# Shaping a nanobody against a ParE-like toxin domain

How can one binder satisfy an exposed strand edge, a partly hydrophobic helix and a loop bearing a positive charge? That is the problem posed by this site on a ParE-like toxin domain-containing protein, where any polar group that gives up water needs a new partner.

Target sequence: MIKVQLSNDNVLRVHYKAPQRIITKAVQLANEFINGSLLPRKLSNGKLRVIDVDTNNRIVIESTGKINLYEHQQYNKKIKLISR

Starting nanobody: QVQLVESGGGLVQAGGSLRLSCAASGFTVSTSNVGWYRQAPGKQRELVAAILSNGIRVYADFVKGRFTISRGNAKNTVYLQMNSLSVEDTAVYYCATLDGIGLDAEDADYWGQGTQVTVSS

The two are predicted to dock like this:
């Protein structure tokens, strides 16, 4: 896992070996969420918020405020565990 | 000709600080992807921190806020400020240029010679 600096002392937690172009896009989207210009979609009865980076990459915002980047297969496994 | 020269390593007590420098020639650090890596005895070379050409800063999880990567564009140098050092930080530290694809050691194009950091308890 690596940690990527975001605005306002926030951190993006990256849970896989993401390419630099995906990290760049995820930082842009996460900063738009932080500054309020992007509204994530709600999932799992509203306990999780999600931003789609592309087909294979997802930002998951936990109820604690932690901001995570997952690859599609990790995301699917994570969502299945929470929805049970 | 691309060259990277690390400096600033040495022996330091646990809890202490060091500032590593990576002086670059043959390319411009302000428009490049540069990373710091470390290798402890018997271990693989691992990412410590990277600064991307767009200014994004990346840290390994083990850094835990103790290290800060930066660049001094006037001196064409990349820095690693290392605070709250522990024995587990003992390693040879290398800077490297990155190919713009990934952040792992195998994604590096050019390497420096390395600088030893030794943390005593």

All structures and outcomes here are computed, and none has been checked by experiment. Each round mutates the best design so far, called the reference. Target residues are always marked as such; all others belong to the nanobody, whose binding loops are CDR1, CDR2 and CDR3.

## Round 1

Problem: In CDR2, I56 rests on target helix residues T24 and V27, while Y59 pairs its backbone with target K3 and touches target Q5. Is binding lost with I56->V and Y59->R?

Solution: Yes, predicted binding declines. The shorter V56 reaches only target V27. R59 keeps the backbone bond but lies against target K3, and R57 picks up target Q5. Reduced helix coverage or neighbouring positive charges could be responsible.

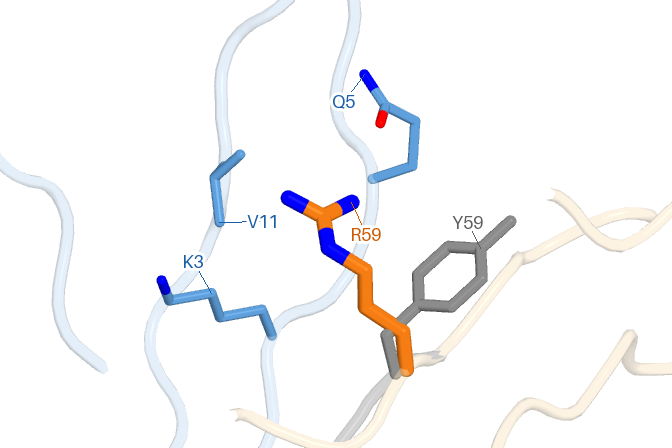
Y59->R near target K3, Q5 and V11, with the old side chain gray, the new one orange and target residues blue. Here and below, any dashes link polar atoms that lie close in one sampled model; the text counts only contacts that most of the models share.

## Round 2

Problem: L52 in CDR2 leans on target Q20, which also hydrogen-bonds to the backbone of G102 in CDR3. Where does the variant with L52->Q and G102->D land relative to the reference?

Solution: Far below it in the prediction, with no reliable bound arrangement. Losing a hydrophobic contact or placing a charge beside target Q20 may disrupt the fit, but the two effects cannot be separated.

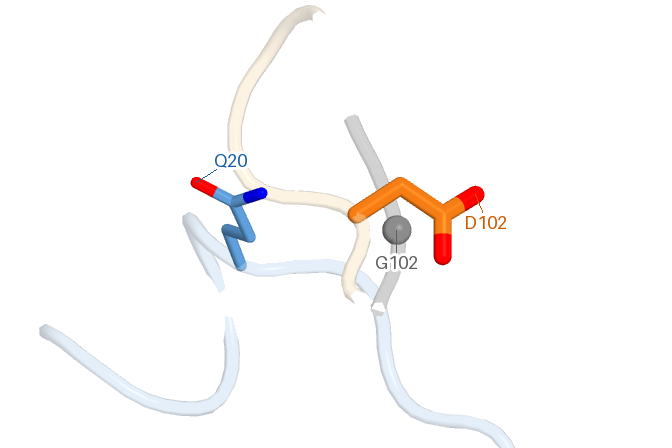
G102->D beside target Q20, overlaid on the reference pose.

## Round 3

Problem: G102 offers target Q20 only a backbone hydrogen bond. Is G102->Y a gain, a loss or neutral for binding?

Solution: A predicted gain, and this becomes the reference. Y102 keeps the bond and spreads over target K17, A18 and P19. The G100 backbone now bonds to target Q20 and I101 meets target P19, although Y59 leaves target Q5. The broad ring probably helps by covering loop surface that glycine leaves bare.

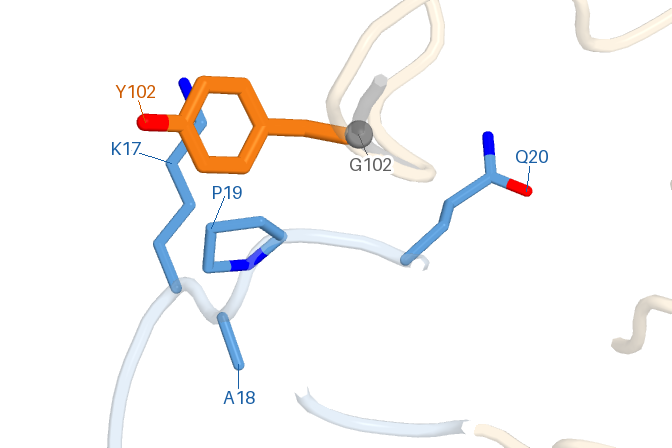
G102->Y with target K17, A18, P19 and Q20.

## Round 4

Problem: I56 sits on target T24 and V27, and Y102 covers the target loop from K17 to P19. Is binding lost with I56->N and Y102->W?

Solution: Yes, predicted binding falls sharply, and the nanobody cannot be placed with confidence. Asparagine brings a polar amide to a hydrophobic contact, and tryptophan may be too bulky for the loop. Either could account for the drop.

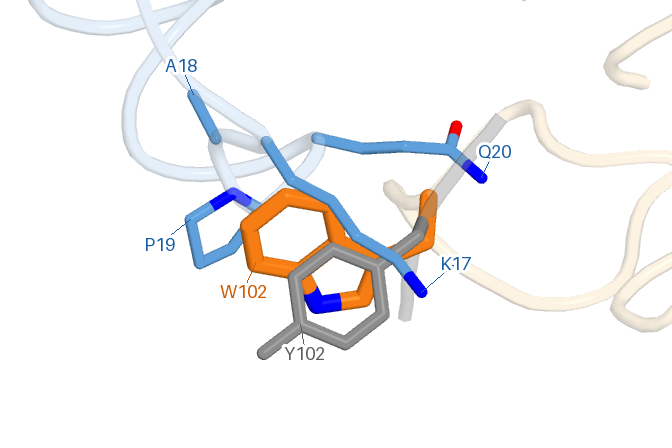
Y102->W superimposed on the reference pose, with target K17, A18, P19 and Q20.

## Round 5

Problem: In CDR3, I101 touches target P19 and pairs backbones with target Q20, while D104 forms a salt bridge with target K17. Where do I101->Q and D104->Q leave the design?

Solution: On par in predicted binding, so the reference stands. Q101 keeps the backbone bond but leaves target P19, and Q104 touches target K17 without the charge pairing. Neither lost interaction seems essential, perhaps because both are fairly exposed to water.

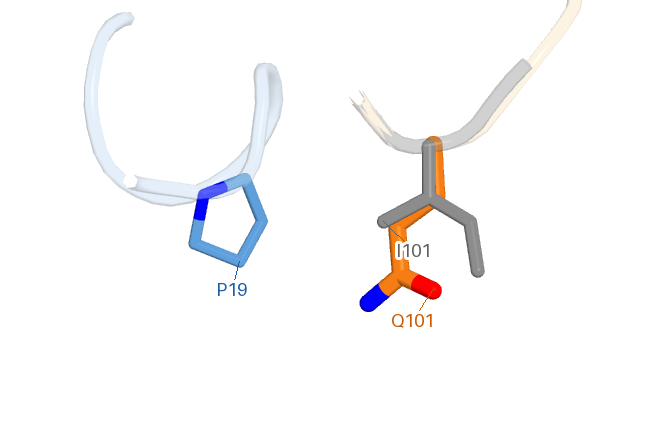
I101->Q next to target P19.

## Round 6

Problem: N54 in CDR2 hydrogen-bonds to target T24, and Y102 lies across the target loop. Do N54->F and Y102->E amount to a gain, a loss or no change?

Solution: A large predicted loss, with no trustworthy model of the complex. Phenylalanine cannot supply the amide's hydrogen bond, and glutamate replaces a flat ring with a charge that prefers water. Both are plausible causes.

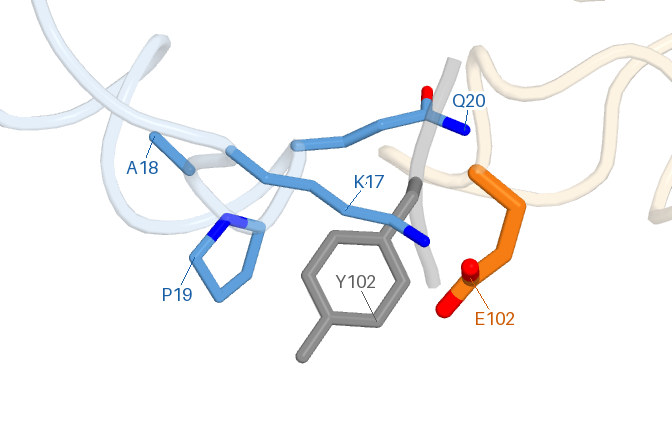
Y102->E placed on the reference pose, with target K17, A18, P19 and Q20.

## Round 7

Problem: G100 in CDR3 bonds to target Q20 through its backbone. Is binding lost with G100->E?

Solution: Yes, modelled binding weakens. E100 only grazes target Q20, and I101 slips off target P19. D99 gains a backbone bond to target Q20 and D107 a salt bridge to target K17, but these do not compensate. An extra negative charge may unsettle an already acidic CDR3.

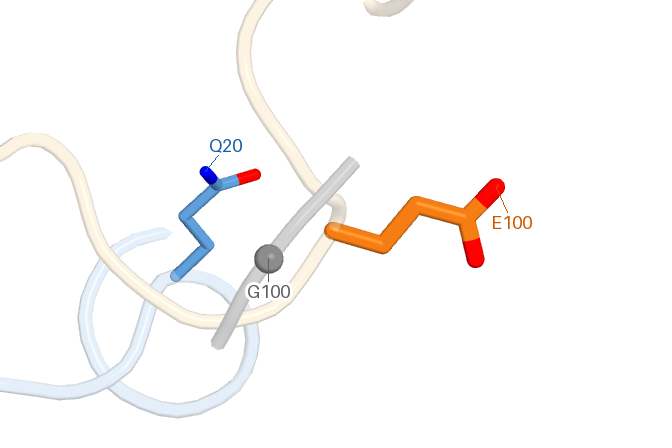
G100->E beside target Q20.

## Round 8

Problem: Y102 contacts target K17, A18 and P19 and bonds to target Q20. Where does the Y102->M variant land relative to the reference?

Solution: Far below it, by computation. Methionine retains all those contacts, so they do not explain the result. A rigid ring may offer a fit that a flexible chain cannot, even when both reach the same residues.

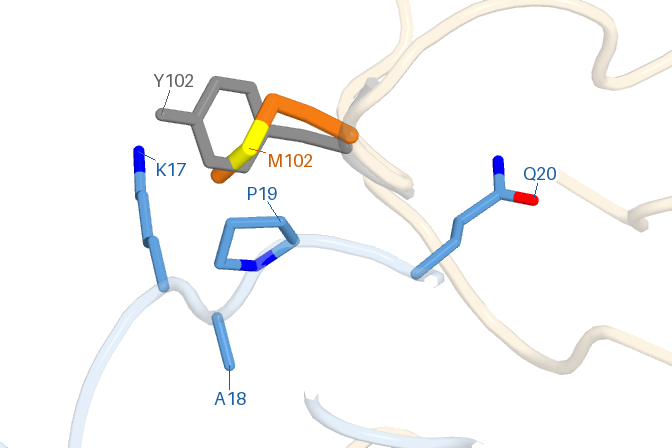
Y102->M with target K17, A18, P19 and Q20.

## Round 9

Problem: E106 in CDR3 makes only glancing contact with target K17. Is E106->Q a gain, a loss or neutral?

Solution: Neutral in the prediction, and the mutation is not kept. Q106 has no consistent partner on the target. A charge so loosely engaged probably contributes little in this design.

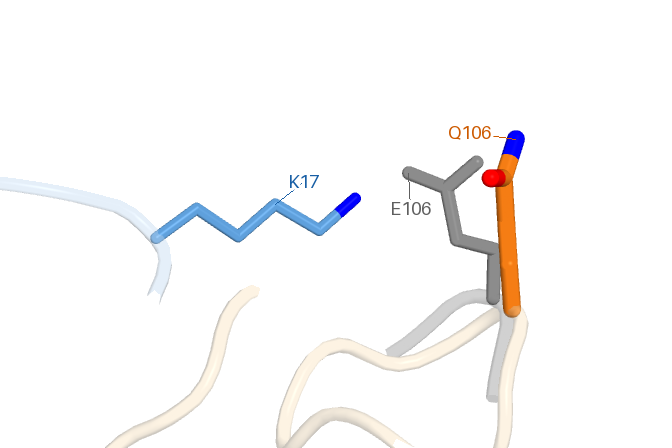
E106->Q near target K17.

## Round 10

Problem: G100 and I101 both make backbone bonds to target Q20, and I101 also touches target P19. Is binding lost with G100->E and I101->K?

Solution: No, predicted binding improves, and both mutations enter the reference. E100 scarcely meets target Q20, but D99 gains a backbone bond to it, and K101 keeps its own while leaving target P19. Since G100->E alone fares worse, lysine makes the difference in this setting, possibly by balancing the adjacent negative charge.

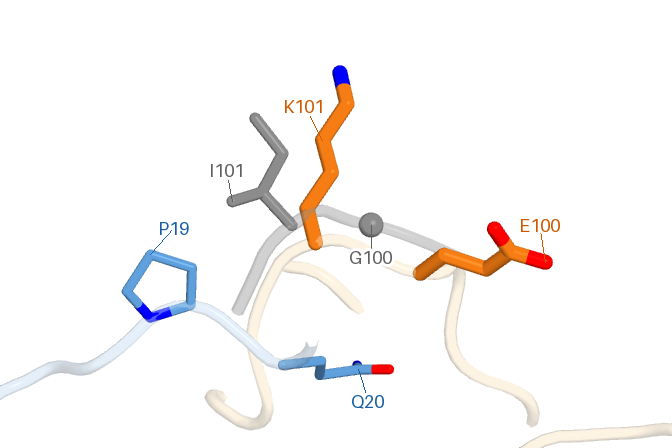
I101->K and G100->E with target P19 and Q20.

## Round 11

Problem: Y102 covers the target loop, and its neighbour L103 presses against target Q20. Where does the design land with Y102->S and L103->T?

Solution: Far below the reference in modelled binding. S102 retains only target K17, and T103 brushes target I2. Backbone bonds from D61 to target M1 and from K101 to target Q20 disappear, although L52 and E100 gain contacts with target Q20. Small polar side chains probably leave too little surface to seat CDR3.

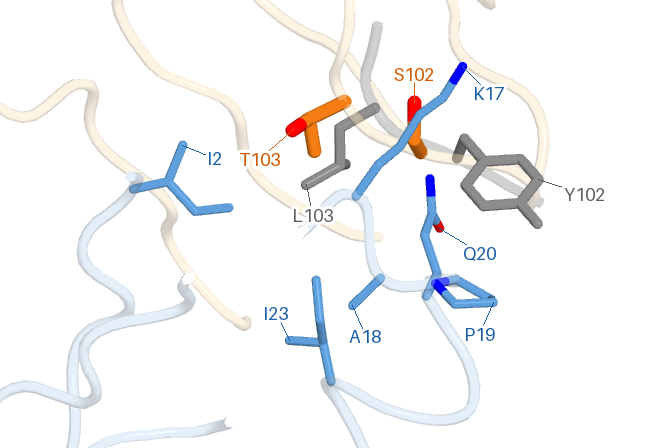
Y102->S and L103->T with target I2, K17, A18, P19, Q20 and I23.

## Round 12

Problem: Y102 spans target K17 to P19, now with E100 and K101 beside it. Does Y102->G count as a gain, a loss or neutral?

Solution: A predicted loss. G102 still bonds to target Q20, but the loop coverage goes, as does the backbone bond of K101. This reversal of round 3 suggests that the ring also supports its neighbour. The contacts do not show why glycine costs less than methionine does in round 8.

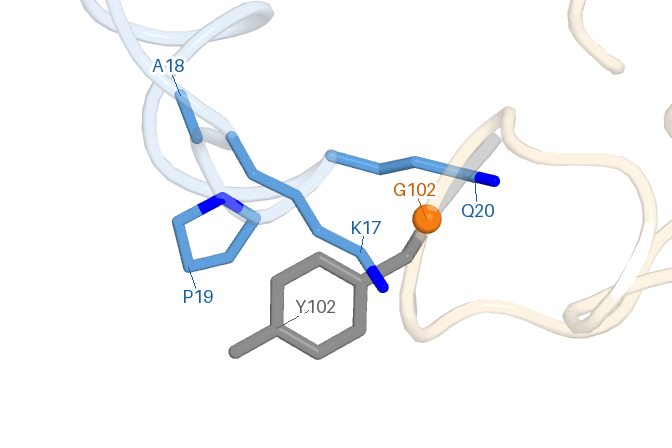
Y102->G with target K17, A18, P19 and Q20.

## Round 13

Problem: I56 fits against target T24 and V27, and Y102 against the target loop. Is binding lost with I56->L and Y102->F?

Solution: Yes, computed binding drops steeply, and no dependable pose emerges. Leucine merely moves a branch and phenylalanine merely removes a hydroxyl. The shape of isoleucine, the hydroxyl of tyrosine or both may therefore matter more than chemical similarity suggests.

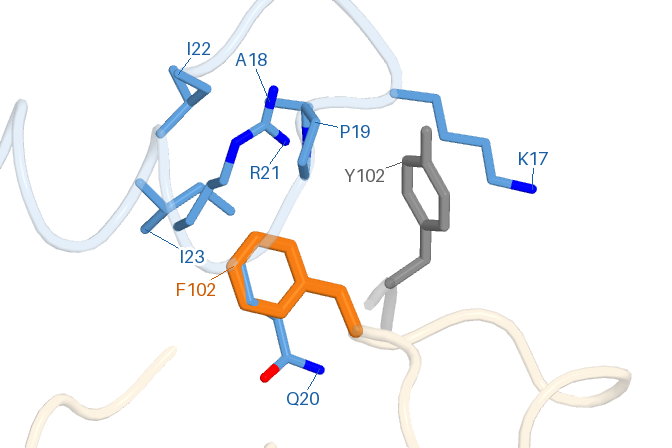
Y102->F overlaid on the reference pose, with target residues K17 through I23.

## Round 14

Problem: I56 contacts the target helix, and K101 pairs backbones with target Q20. Where does the variant with I56->R and K101->V stand against the reference?

Solution: Far below it in the prediction, with its placement uncertain. A long, charged arginine probably suits the surface around target V27 poorly, while valine removes the positive charge next to E100. Neither mutation can be blamed alone.

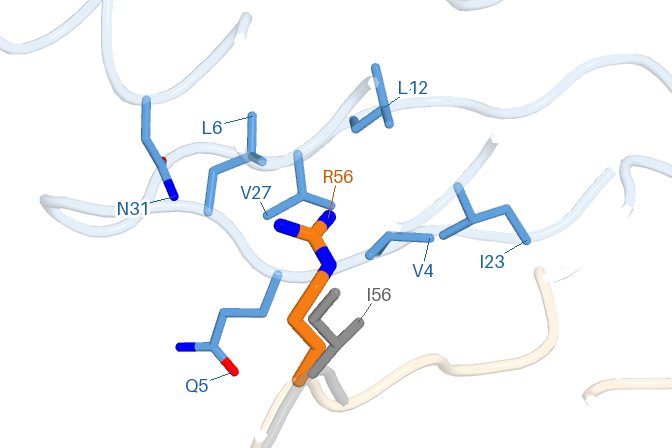
I56->R set on the reference pose, with target V4, Q5, L6, L12, I23, V27 and N31.

## Round 15

Problem: N33 in CDR1 hydrogen-bonds to target Q20. Is N33->L a gain, a loss or neutral?

Solution: A loss of predicted binding. Leucine touches target Q20 without bonding to it, and a CDR3 backbone bond to that residue shifts from D99 to E100. Asparagine and leucine are similar in size, so the missing polar partner is the likely cost.

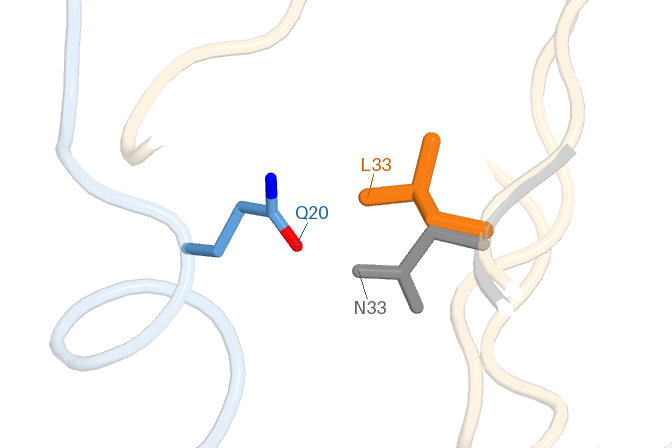
N33->L beside target Q20.

## Round 16

Problem: K101 and Y102 both bond to target Q20 through their backbones, and the ring rests on the target loop. Is binding lost with K101->G and Y102->G?

Solution: Yes, binding is expected to decline. Both glycines bond to target Q20, and L52 settles against it, but the ring's contacts with target K17, A18 and P19 vanish. Backbone bonds apparently cannot replace that coverage, and consecutive glycines may loosen CDR3.

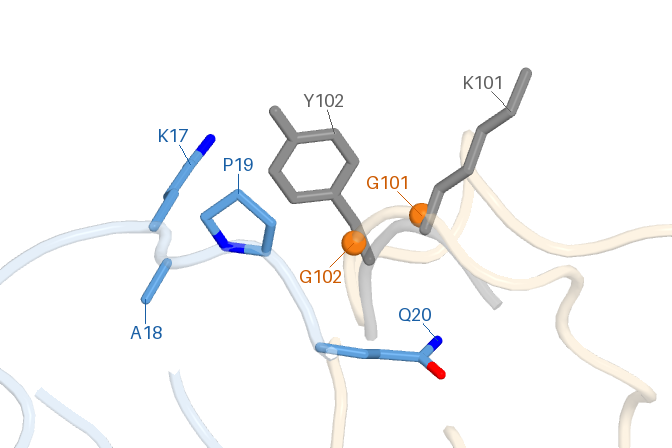
Y102->G and K101->G with target K17, A18, P19 and Q20.

## Round 17

Problem: D99 makes a backbone bond to target Q20, and L103 leans on the same residue. Where do D99->T and L103->V put the design relative to the reference?

Solution: Above it in predicted binding, and both are kept. T99 preserves the bond, while V103 only skims target I2 and Q20. L52 now rests on target Q20 and R57 on target Q5. Less negative charge or a smaller side chain may let CDR2 sit closer, though neither mutation is tested alone.

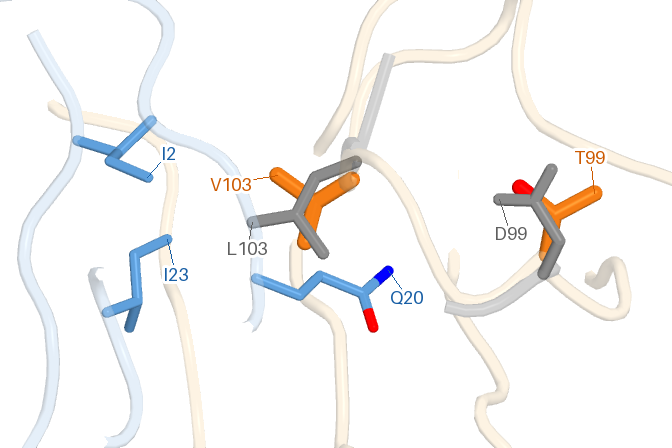
L103->V and D99->T with target I2, Q20 and I23.

## What does this target want from a binder?

The best design is that of round 17, predicted to bind far better than the start and modelled with a confident interface. It carries D99->T, G100->E, I101->K, G102->Y and L103->V, all in CDR3.

Final nanobody: QVQLVESGGGLVQAGGSLRLSCAASGFTVSTSNVGWYRQAPGKQRELVAAILSNGIRVYADFVKGRFTISRGNAKNTVYLQMNSLSVEDTAVYYCATLTEKYVDAEDADYWGQGTQVTVSS

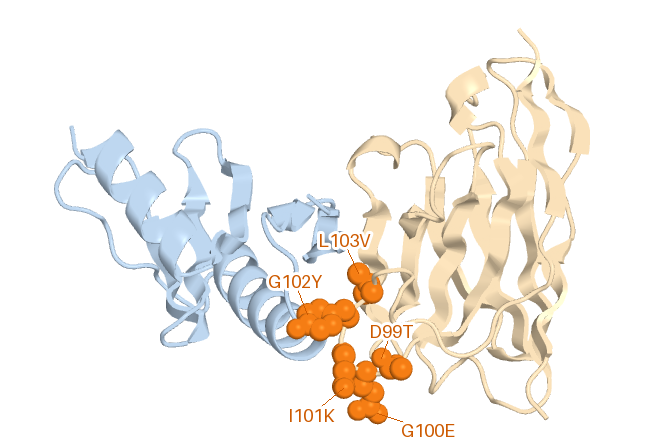
The whole final complex, with the target pale blue, the nanobody pale orange and side chains that differ from the start as orange spheres.

The predictions favor surrounding target Q20 with hydrogen-bond partners: the N33 amide and the backbones at 99, 101 and 102, with hydrophobic L52 alongside. The clearest side-chain preference is tyrosine at 102, lying over target K17, A18 and P19.

Along the target strand, the backbones of R57 and Y59 pair with target Q5 and K3, V58 covers target I2 and V4, and framework D61 forms a salt bridge with target K3. On the helix, the favored designs keep polar N54 and branched, hydrophobic I56, although the evidence there comes only from paired mutations. D104 and E106 form salt bridges with target K17 in the final model, yet earlier designs tolerate glutamine at either position.

The predictions argue against replacing Y102, putting leucine at 33 or adding glutamate at 100 without lysine beside it. They favor keeping the strand and helix contacts intact while tuning charge and size around the tyrosine in CDR3.